# Shaping a Nanobody Against a TIGR01244 Family Sulfur Transferase

A histidine on a helix marked the binding site of the target, a TIGR01244 family sulfur transferase from Sphingomonadales. The starting nanobody lay across this helix and the nearby loops. Each mutant was compared with the best design up to that point, called the reference. All structures and effects on binding came from computation, not from experiment.

Target sequence: MILKKVELDTNFHVGTQAELSDIEALKAAGFEMIINNRPDGEVDGQPTSGEIAAAAEAAGLDYAHVPITHGISPSDVKAEIEALEKAGARKTYAFCRSGTRSTMLWALAHHEQGRDIDELRAKAEAAGYSLTPINHLL

Starting nanobody: QLQLVESGGGLVQAGGSMRLSCAASGSISNLSEGWHRQAPGKQRELVAAIMNDITFFDDSVKGRFTISRDNTKNTVYLQMNSLKVEDTAVYYCARSMSKKPTQEYWGQGTQVTVSS

The predicted pose of the binder on its target:
Amino acid sequence: MILKKVELDTNFHVGTQAELSDIEALKAAGFEMIINNRPDGEVDGQPTSGEIAAAAEAAGLDYAHVPITHGISPSDVKAEIEALEKAGARKTYAFCRSGTRSTMLWALAHHEQGRDIDELRAKAEAAGYSLTPINHLL
Amino acid sequence: QLQLVESGGGLVQAGGSMRLSCAASGSISNLSEGWHRQAPGKQRELVAAIMNDITFFDDSVKGRFTISRDNTKNTVYLQMNSLKVEDTAVYYCARSMSKKPTQEYWGQGTQVTVSS
């Protein structure tokens, strides 16, 4: 099984759902932090946040769960900022179902902290994601 | 030229529900659509927005308000449930172009008054 993951920013990758079997491969590839932006229970057979957290801990990765359950809110952006601060410069994998929510939340967090909007759009587009859905927030 | 028309506002008792509509004239393509509100003495604030399947809600309305789009009627709806006196405001719909974010289209506004 292959994650569909892509580098969005320096030491920051986004992509599809990490399965439990992917966690050790992520560690071996140099990842040190996982950010899960997917709510538990979206589909049958989805690993729970707790299962991924336990696998991450066992493999020596740090973990944060910042789920998008009813759309994006200011509290979600604040939680993402806290997760990014926890990650620091460590190589990070952020995921949801496809990477779209993770990319948008990454962009909103960096925008809140004053990062240039044109840079954020360019990085998202280079990674294959559009920030158009959050244009009204930027 | 795109024109936006809000409807559905009015007076409602606290705990009640109300649905706002924003009908647009003209072609719709890759627009972000949102609802803003301005209470007396306060700055206009974004309440809810939708683009494709992605939604945004202010923390004060999350769980109480929903937003949806009917593409056949070129209309965006704001369903407001469990209304509070604090929700009293003029509600404005807006749409923006994805590639030229400085171009925004605004409705005239509709008053929502929540009485206790």

Residues are numbered sequentially along each chain, not by an antibody scheme, and every substitution is in the nanobody.

## CDR2 and its nonpolar partners

The substitution p.Met51His replaced a CDR2 methionine that rested against target Thr132 and Pro133. Predicted affinity increased, and the mutant became the reference. His51 kept the contact with Pro133, while nanobody Lys62 gained one with target Ser73. A compact ring may have suited the proline surface better than a flexible chain, although the contacts offered no clear explanation.

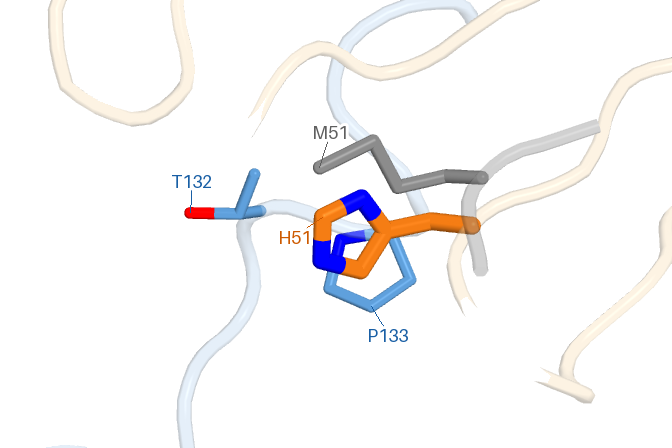
The p.Met51His substitution beside target Thr132 and Pro133, with the old side chain in gray, the new one in orange and target residues in blue. Throughout, dashed lines are the polar contacts of just the one model drawn; some don't hold up in repeat predictions, and the text doesn't count them.

Further along CDR2, p.Phe56Gln exchanged an aromatic ring for an amide. The ring had nestled among target Ile72, Ser73, Pro74 and Leu137, bridging a loop and the helix. This mutant ranked far worse and was set aside. No reliable binding arrangement emerged, probably because a polar amide could not replace the ring's broad hydrophobic surface.

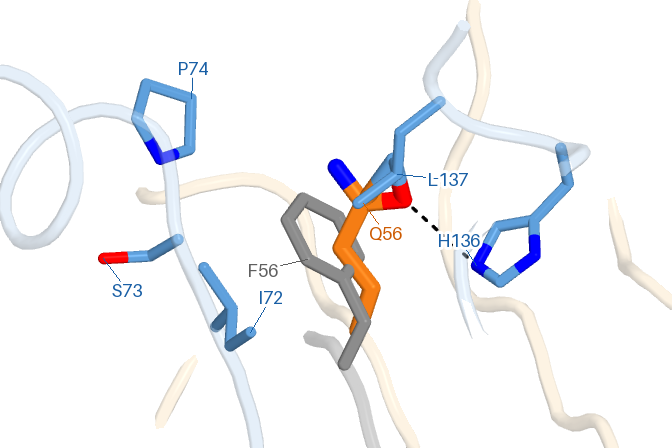
The p.Phe56Gln substitution with target Ile72, Ser73, Pro74, His136 and Leu137.

With p.Phe56Lys, the same ring gave way to a long, positively charged side chain. The change was computed to be strongly unfavorable, so Phe56 stayed. The nanobody could not be placed with confidence. Despite its hydrocarbon stem, lysine would probably have paid a heavy price to shed water beside target Ile72 and Leu137.

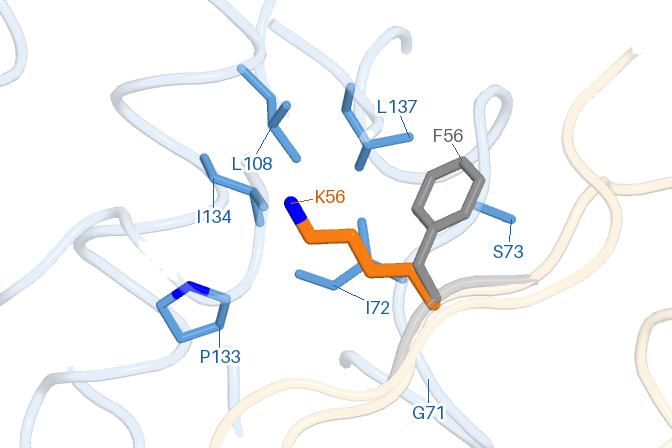
The p.Phe56Lys mutant laid onto the reference pose, with target residues including Ile72, Leu108, Ile134 and Leu137.

The next mutant combined p.Ala49Gln, p.His51Arg and p.Ile54Asn in CDR2 with p.Pro101Gly in CDR3. Ala49 had touched target His136, and His51 target Pro133. Ile54 had lain against target Thr100 and Pro133, and Pro101 against target Arg121 and Asn135. The combination greatly underperformed in silico and was dropped. Its binding geometry was uncertain. Crowding, lost hydrophobic surface and a looser CDR3 were all plausible causes, but none could be singled out.

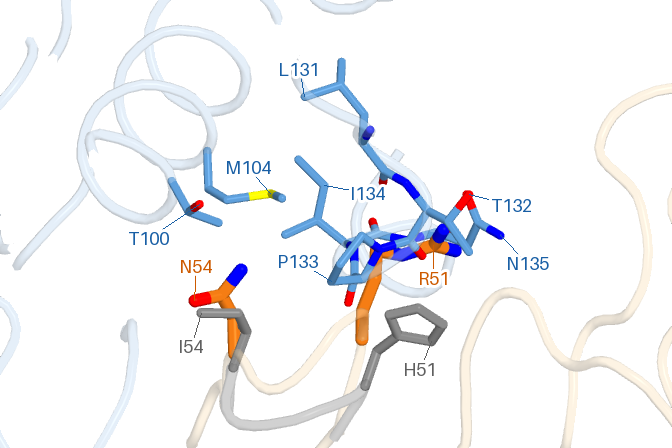
The p.His51Arg and p.Ile54Asn substitutions laid onto the reference pose, near target Thr100, Met104, Thr132 and Pro133.

## CDR3 and the target helix

At the base of CDR3, p.Ala94Tyr enlarged a residue that only grazed target His136. Predicted affinity was essentially unchanged, and the reference was retained. The tyrosine found no lasting partner on the target. Nanobody Ser32 also lost its hydrogen bond to the backbone of target Thr132, and nanobody Leu46 its contact with target Leu137, apparently at little net cost.

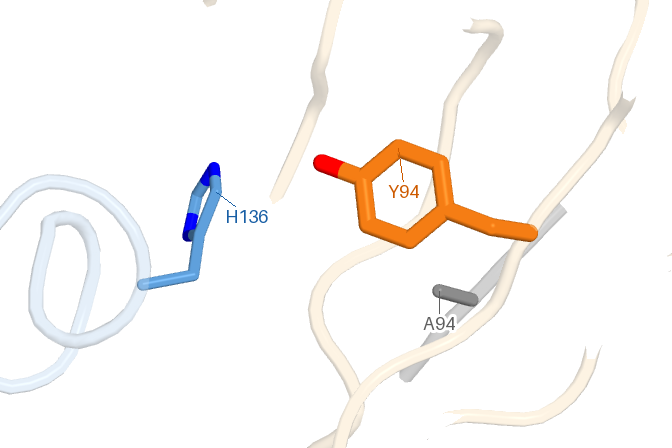
The p.Ala94Tyr substitution with target His136.

Toward the other end of CDR3, p.Glu104Tyr replaced a glutamate that had no consistent contact with the target. This substitution was expected to enhance affinity greatly, and it was carried forward alongside His51. Tyr104 packed against target His136 and formed a hydrogen bond to the backbone of target Asn135, against which nanobody Ser96 now also packed. The likely benefit was that an idle, charged side chain had become an aromatic surface able to cover part of the histidine.

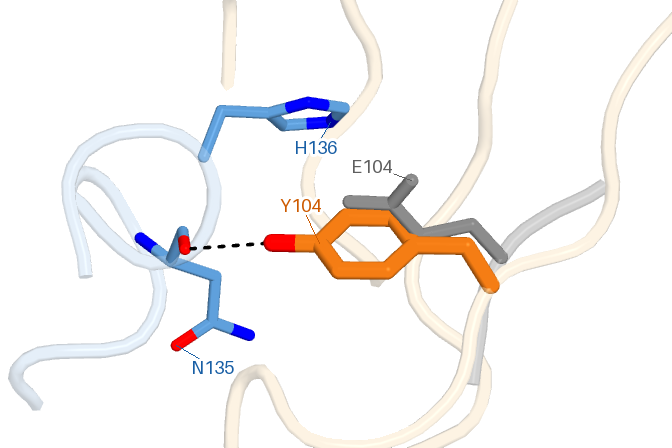
The p.Glu104Tyr substitution beside target Asn135 and His136.

## The CDR2 strand and the surrounding loops

Another mutant carried p.Thr55Asp, p.Asp58Glu, p.Ser96Asn and p.Lys99Leu. In CDR2, Thr55 had shared a backbone-to-backbone hydrogen bond with target Ile72, and Asp58 had brushed target Pro74. In CDR3, Ser96 had packed against and hydrogen-bonded to target Asn135, whereas Lys99 had no regular partner. Predicted affinity decreased sharply, and none of the changes was kept. Asp55 preserved the backbone bond, Glu58 and Leu99 made only marginal contacts, and Asn96 lost the hold on Asn135. Among other shifts, nanobody Lys62 lost a hydrogen bond to the backbone of target Thr69. The larger residue at position 96 may have contributed, as may the added negative charge, but their effects were not separated.

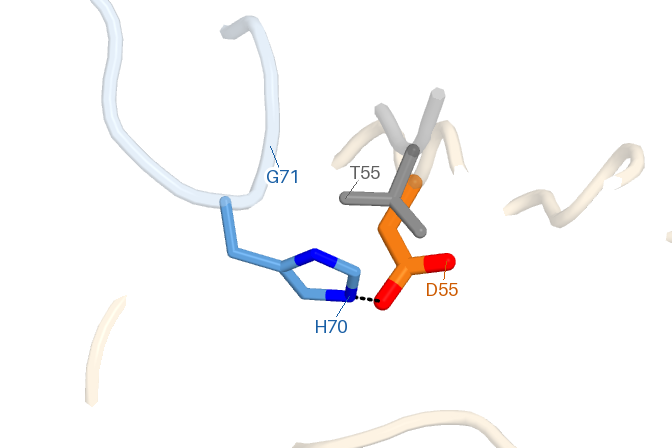
The p.Thr55Asp substitution beside target His70 and Gly71.

The substitutions p.Gly34Gln, p.Phe56Asn, p.Arg95Thr and p.Pro101Gln together spanned all three CDRs. The Gly34 backbone had hydrogen-bonded to target His136, which Arg95 only skimmed. Phe56 had bridged the target's Ile72 loop and Leu137, and Pro101 had met target Arg121 and Asn135. The mutant ranked far worse and was discarded. It yielded no dependable model of the complex. Given the earlier polar replacements, losing Phe56 could have been enough, although the other changes may have added to the damage.

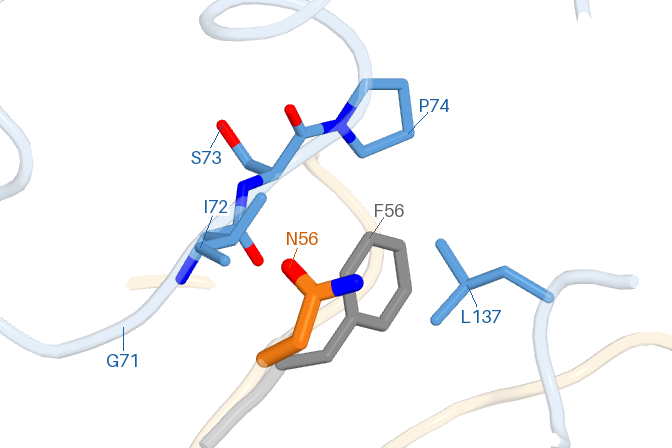
The p.Phe56Asn substitution laid onto the reference pose, with target Gly71, Ile72, Ser73, Pro74 and Leu137.

On its own, p.Phe56Glu put a negative charge where the ring had touched target Ile72, Ser73, Pro74 and Leu137. It was expected to reduce affinity severely, and the reference stood. Again, no convincing placement was found. Since neutral, positive and negative polar side chains had all fared alike, the position appeared to need hydrophobic packing more than any particular charge.

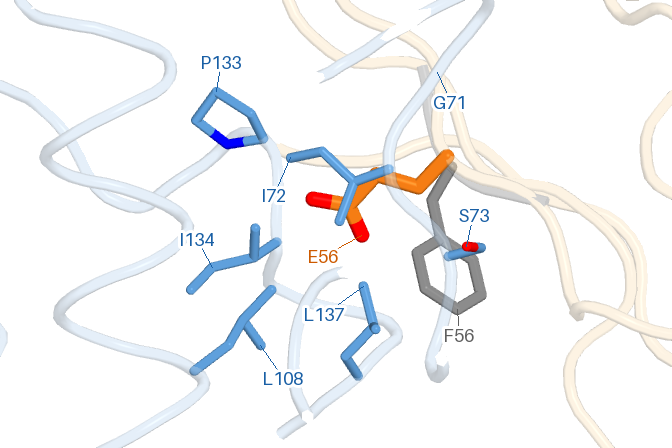
The p.Phe56Glu mutant laid onto the reference pose, with target residues including Ile72, Leu108, Ile134 and Leu137.

## CDR1 and CDR3 around target Thr132 and His136

In CDR1, p.Glu33Asp shortened an acidic residue at the fringe of target His136. The change was computed to be neutral and was not adopted on its own. Asp33 made the same glancing contact, suggesting that side-chain length mattered little here.

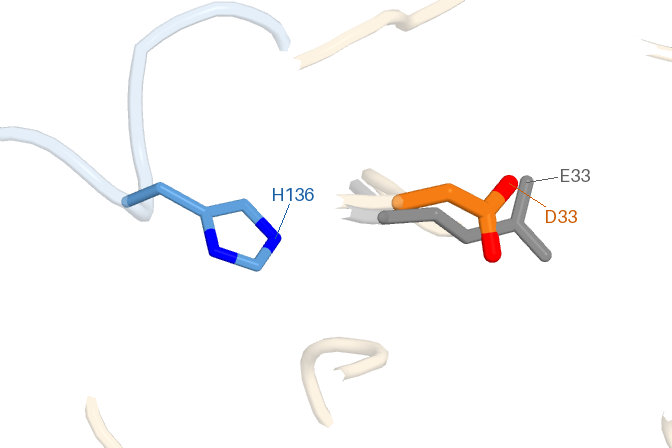
The p.Glu33Asp substitution with target His136.

The following mutant joined p.Glu33Asp to p.Met97Pro, p.Ser98Glu and p.Tyr104Phe in CDR3. In the reference, Glu33 had brushed target His136, Met97 had lacked a stable contact, and Ser98 had scarcely reached target Asn135. Tyr104 had covered His136 while bonding to the Asn135 backbone. The mutant outperformed the reference in silico, and all four substitutions were carried forward.

Glu98 hydrogen-bonded to target Ser130 and lay against target Thr132, while Asp33 and Pro97 touched the target only lightly. Phe104 retained the packing on His136 but gave up the hydrogen bond, implying that the tyrosine hydroxyl was dispensable in this setting. The longer reach of glutamate and the stiffness of proline may both have helped, but neither was tested alone.

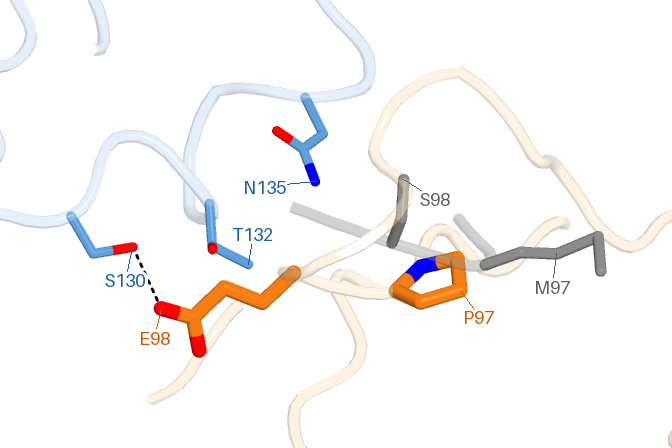
The p.Ser98Glu and p.Met97Pro substitutions near target Ser130, Thr132 and Asn135, with the old nanobody laid onto the new pose.

Back in CDR1, p.Asn30Thr altered a residue that made only faint contact with target Thr132. Predicted affinity decreased steeply, so Asn30 was retained. Thr30 was just as peripheral, and nanobody Ile54 shifted from target Thr100 to Met104. These contacts did not explain so large a loss, though a branched side chain may have disturbed the shape of CDR1.

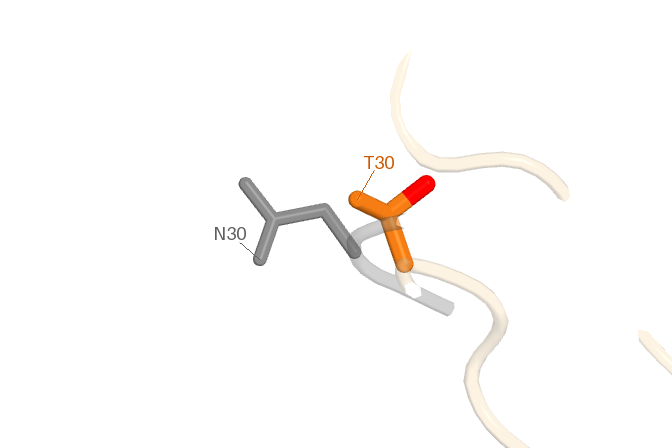
The p.Asn30Thr substitution, with no target residue near enough to be drawn.

The substitution p.Gly34Ser added a small side chain where the glycine backbone had hydrogen-bonded to target His136. It was computed to be highly unfavorable and was rejected. Ser34 pressed against the histidine, but the backbone bond was gone. Nanobody Ser32 also lost its own backbone bond to His136, along with its packing and hydrogen bond at target Thr132. Even serine seemed to occupy space that the histidine needed to reach the CDR1 main chain.

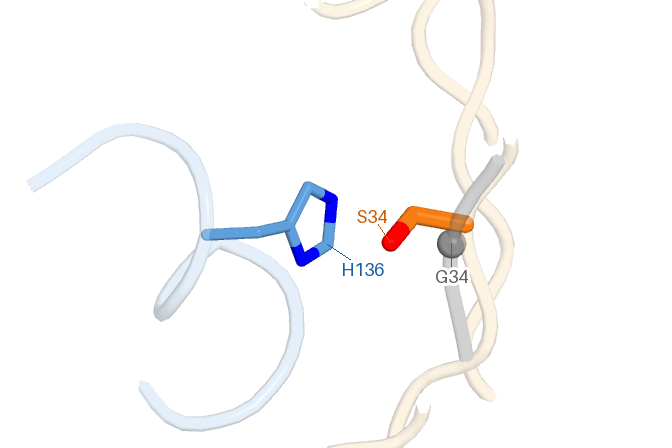
The p.Gly34Ser substitution beside target His136.

In CDR3, p.Pro101Leu replaced a proline that leaned on target Arg121. The mutant ranked about the same, and proline stayed. Leu101 reached target Asn135 and Leu138 as well as Arg121. The broader contact may have been offset by the loss of proline's restraint on the loop.

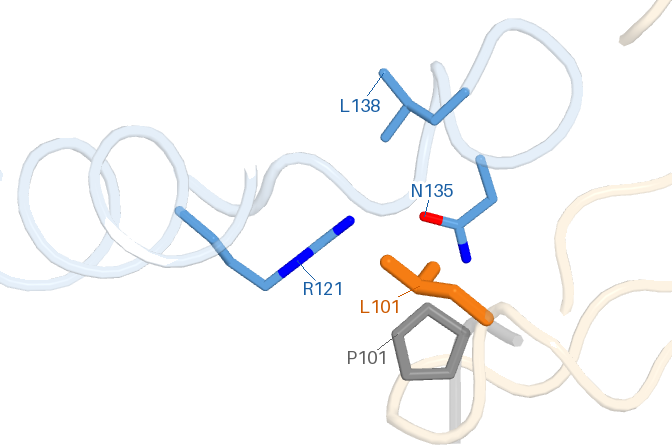
The p.Pro101Leu substitution with target Arg121, Asn135 and Leu138.

## The face shared by the three CDRs

One mutant brought together p.Ser32Asn, p.Gly34Arg, p.Phe56Leu and p.Glu98Tyr. Ser32 had hydrogen-bonded to target Thr132 and His136, and Gly34 to the same histidine. Phe56 now rested on target Ile72 and Leu137, while Glu98 engaged target Ser130 and Thr132. The mutant underperformed in silico by a wide margin and was not kept. Its position on the target could not be reliably modelled. Arginine was a likely liability where even serine had been unfavorable, so the result could not show whether leucine would serve at position 56.

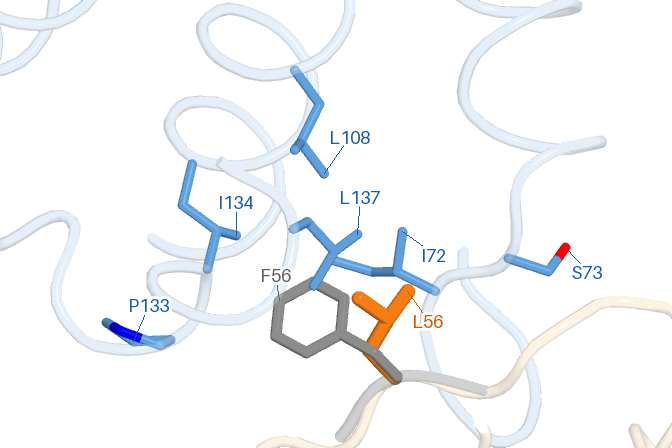
The p.Phe56Leu substitution laid onto the reference pose, with target residues including Ile72, Pro133, Ile134 and Leu137.

A different combination comprised p.Gly34Leu, p.Ile54Trp, p.Phe56Tyr and p.Phe104His. Gly34 and Phe104 had both engaged target His136, Ile54 had touched target Thr100 and Pro133, and Phe56 target Ile72 and Leu137. This set was expected to reduce affinity greatly, leaving the reference in place.

Trp54 spread over a wider target patch that included His70, Ile72, Arg101 and Met104, and Tyr56 met target Ser73, Pro74 and Leu137. However, His104 made no sustained contact, and although Leu34 and Ser32 touched His136, both backbone bonds from CDR1 to that histidine disappeared. Disruption there probably outweighed the added packing, but no single substitution could be blamed.

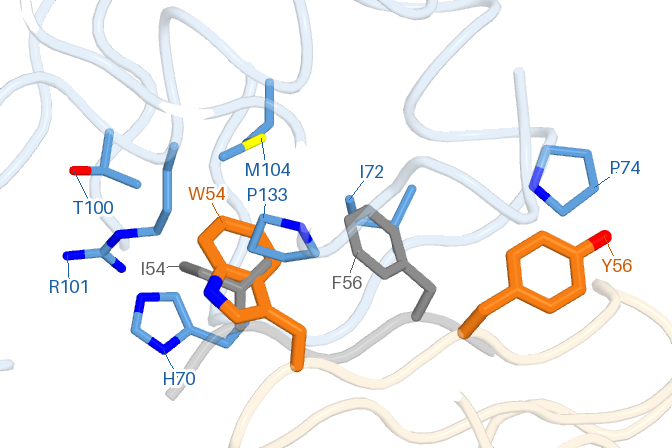
The p.Ile54Trp and p.Phe56Tyr substitutions with target His70, Ile72, Pro74, Thr100, Arg101, Met104 and Pro133.

The substitution p.Arg95Gln removed a positive charge from a CDR3 residue that lightly touched target His136. Predicted affinity was about the same, and Arg95 was retained. Gln95 remained at the margin, suggesting that the charge contributed little to this interface.

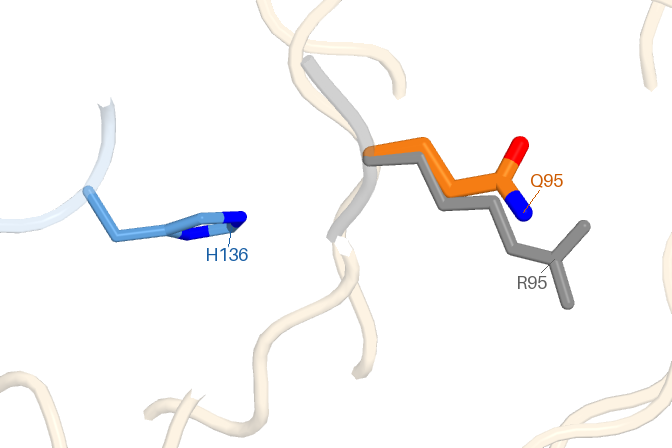
The p.Arg95Gln substitution with target His136.

## The whole interface

The best design differed from the start by p.Glu33Asp, p.Met51His, p.Met97Pro, p.Ser98Glu and p.Glu104Phe. It ranked far better than the starting nanobody, and its interface was predicted with confidence.

Best-ranked sequence: QLQLVESGGGLVQAGGSMRLSCAASGSISNLSDGWHRQAPGKQRELVAAIHNDITFFDDSVKGRFTISRDNTKNTVYLQMNSLKVEDTAVYYCARSPEKKPTQFYWGQGTQVTVSS

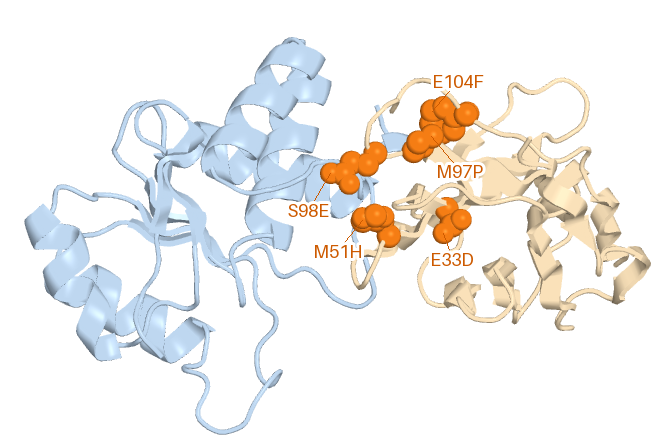
The whole complex, with the target in pale blue, the nanobody in pale orange and side chains that differ from the start as orange spheres.

The predictions favored a binder that enclosed target His136 without crowding it. Glycine at nanobody position 34 appeared to leave room for hydrogen bonds from the CDR1 backbone, while nanobody His36, Leu46, Ala49 and a tyrosine or phenylalanine at 104 surrounded the histidine. The other anchor was Phe56, a hydrophobic ring against target Ile72 and Leu137, flanked by backbone bonds from nanobody Thr55 and Phe57 to Ile72.

Around these anchors, the favored design placed His51 and Ile54 against target Pro133, a small polar Ser96 at target Asn135 and a longer Glu98 at target Ser130. Framework Asp59 hydrogen-bonded to target Ser73 and Ser75, and Lys62 formed a salt bridge with target Asp76, though neither was varied. The predictions argued against polar or charged replacements for Phe56, added bulk at position 34 and threonine in place of Asn30. They gave no reward for broader packing when it came with the loss of the backbone bonds to target His136.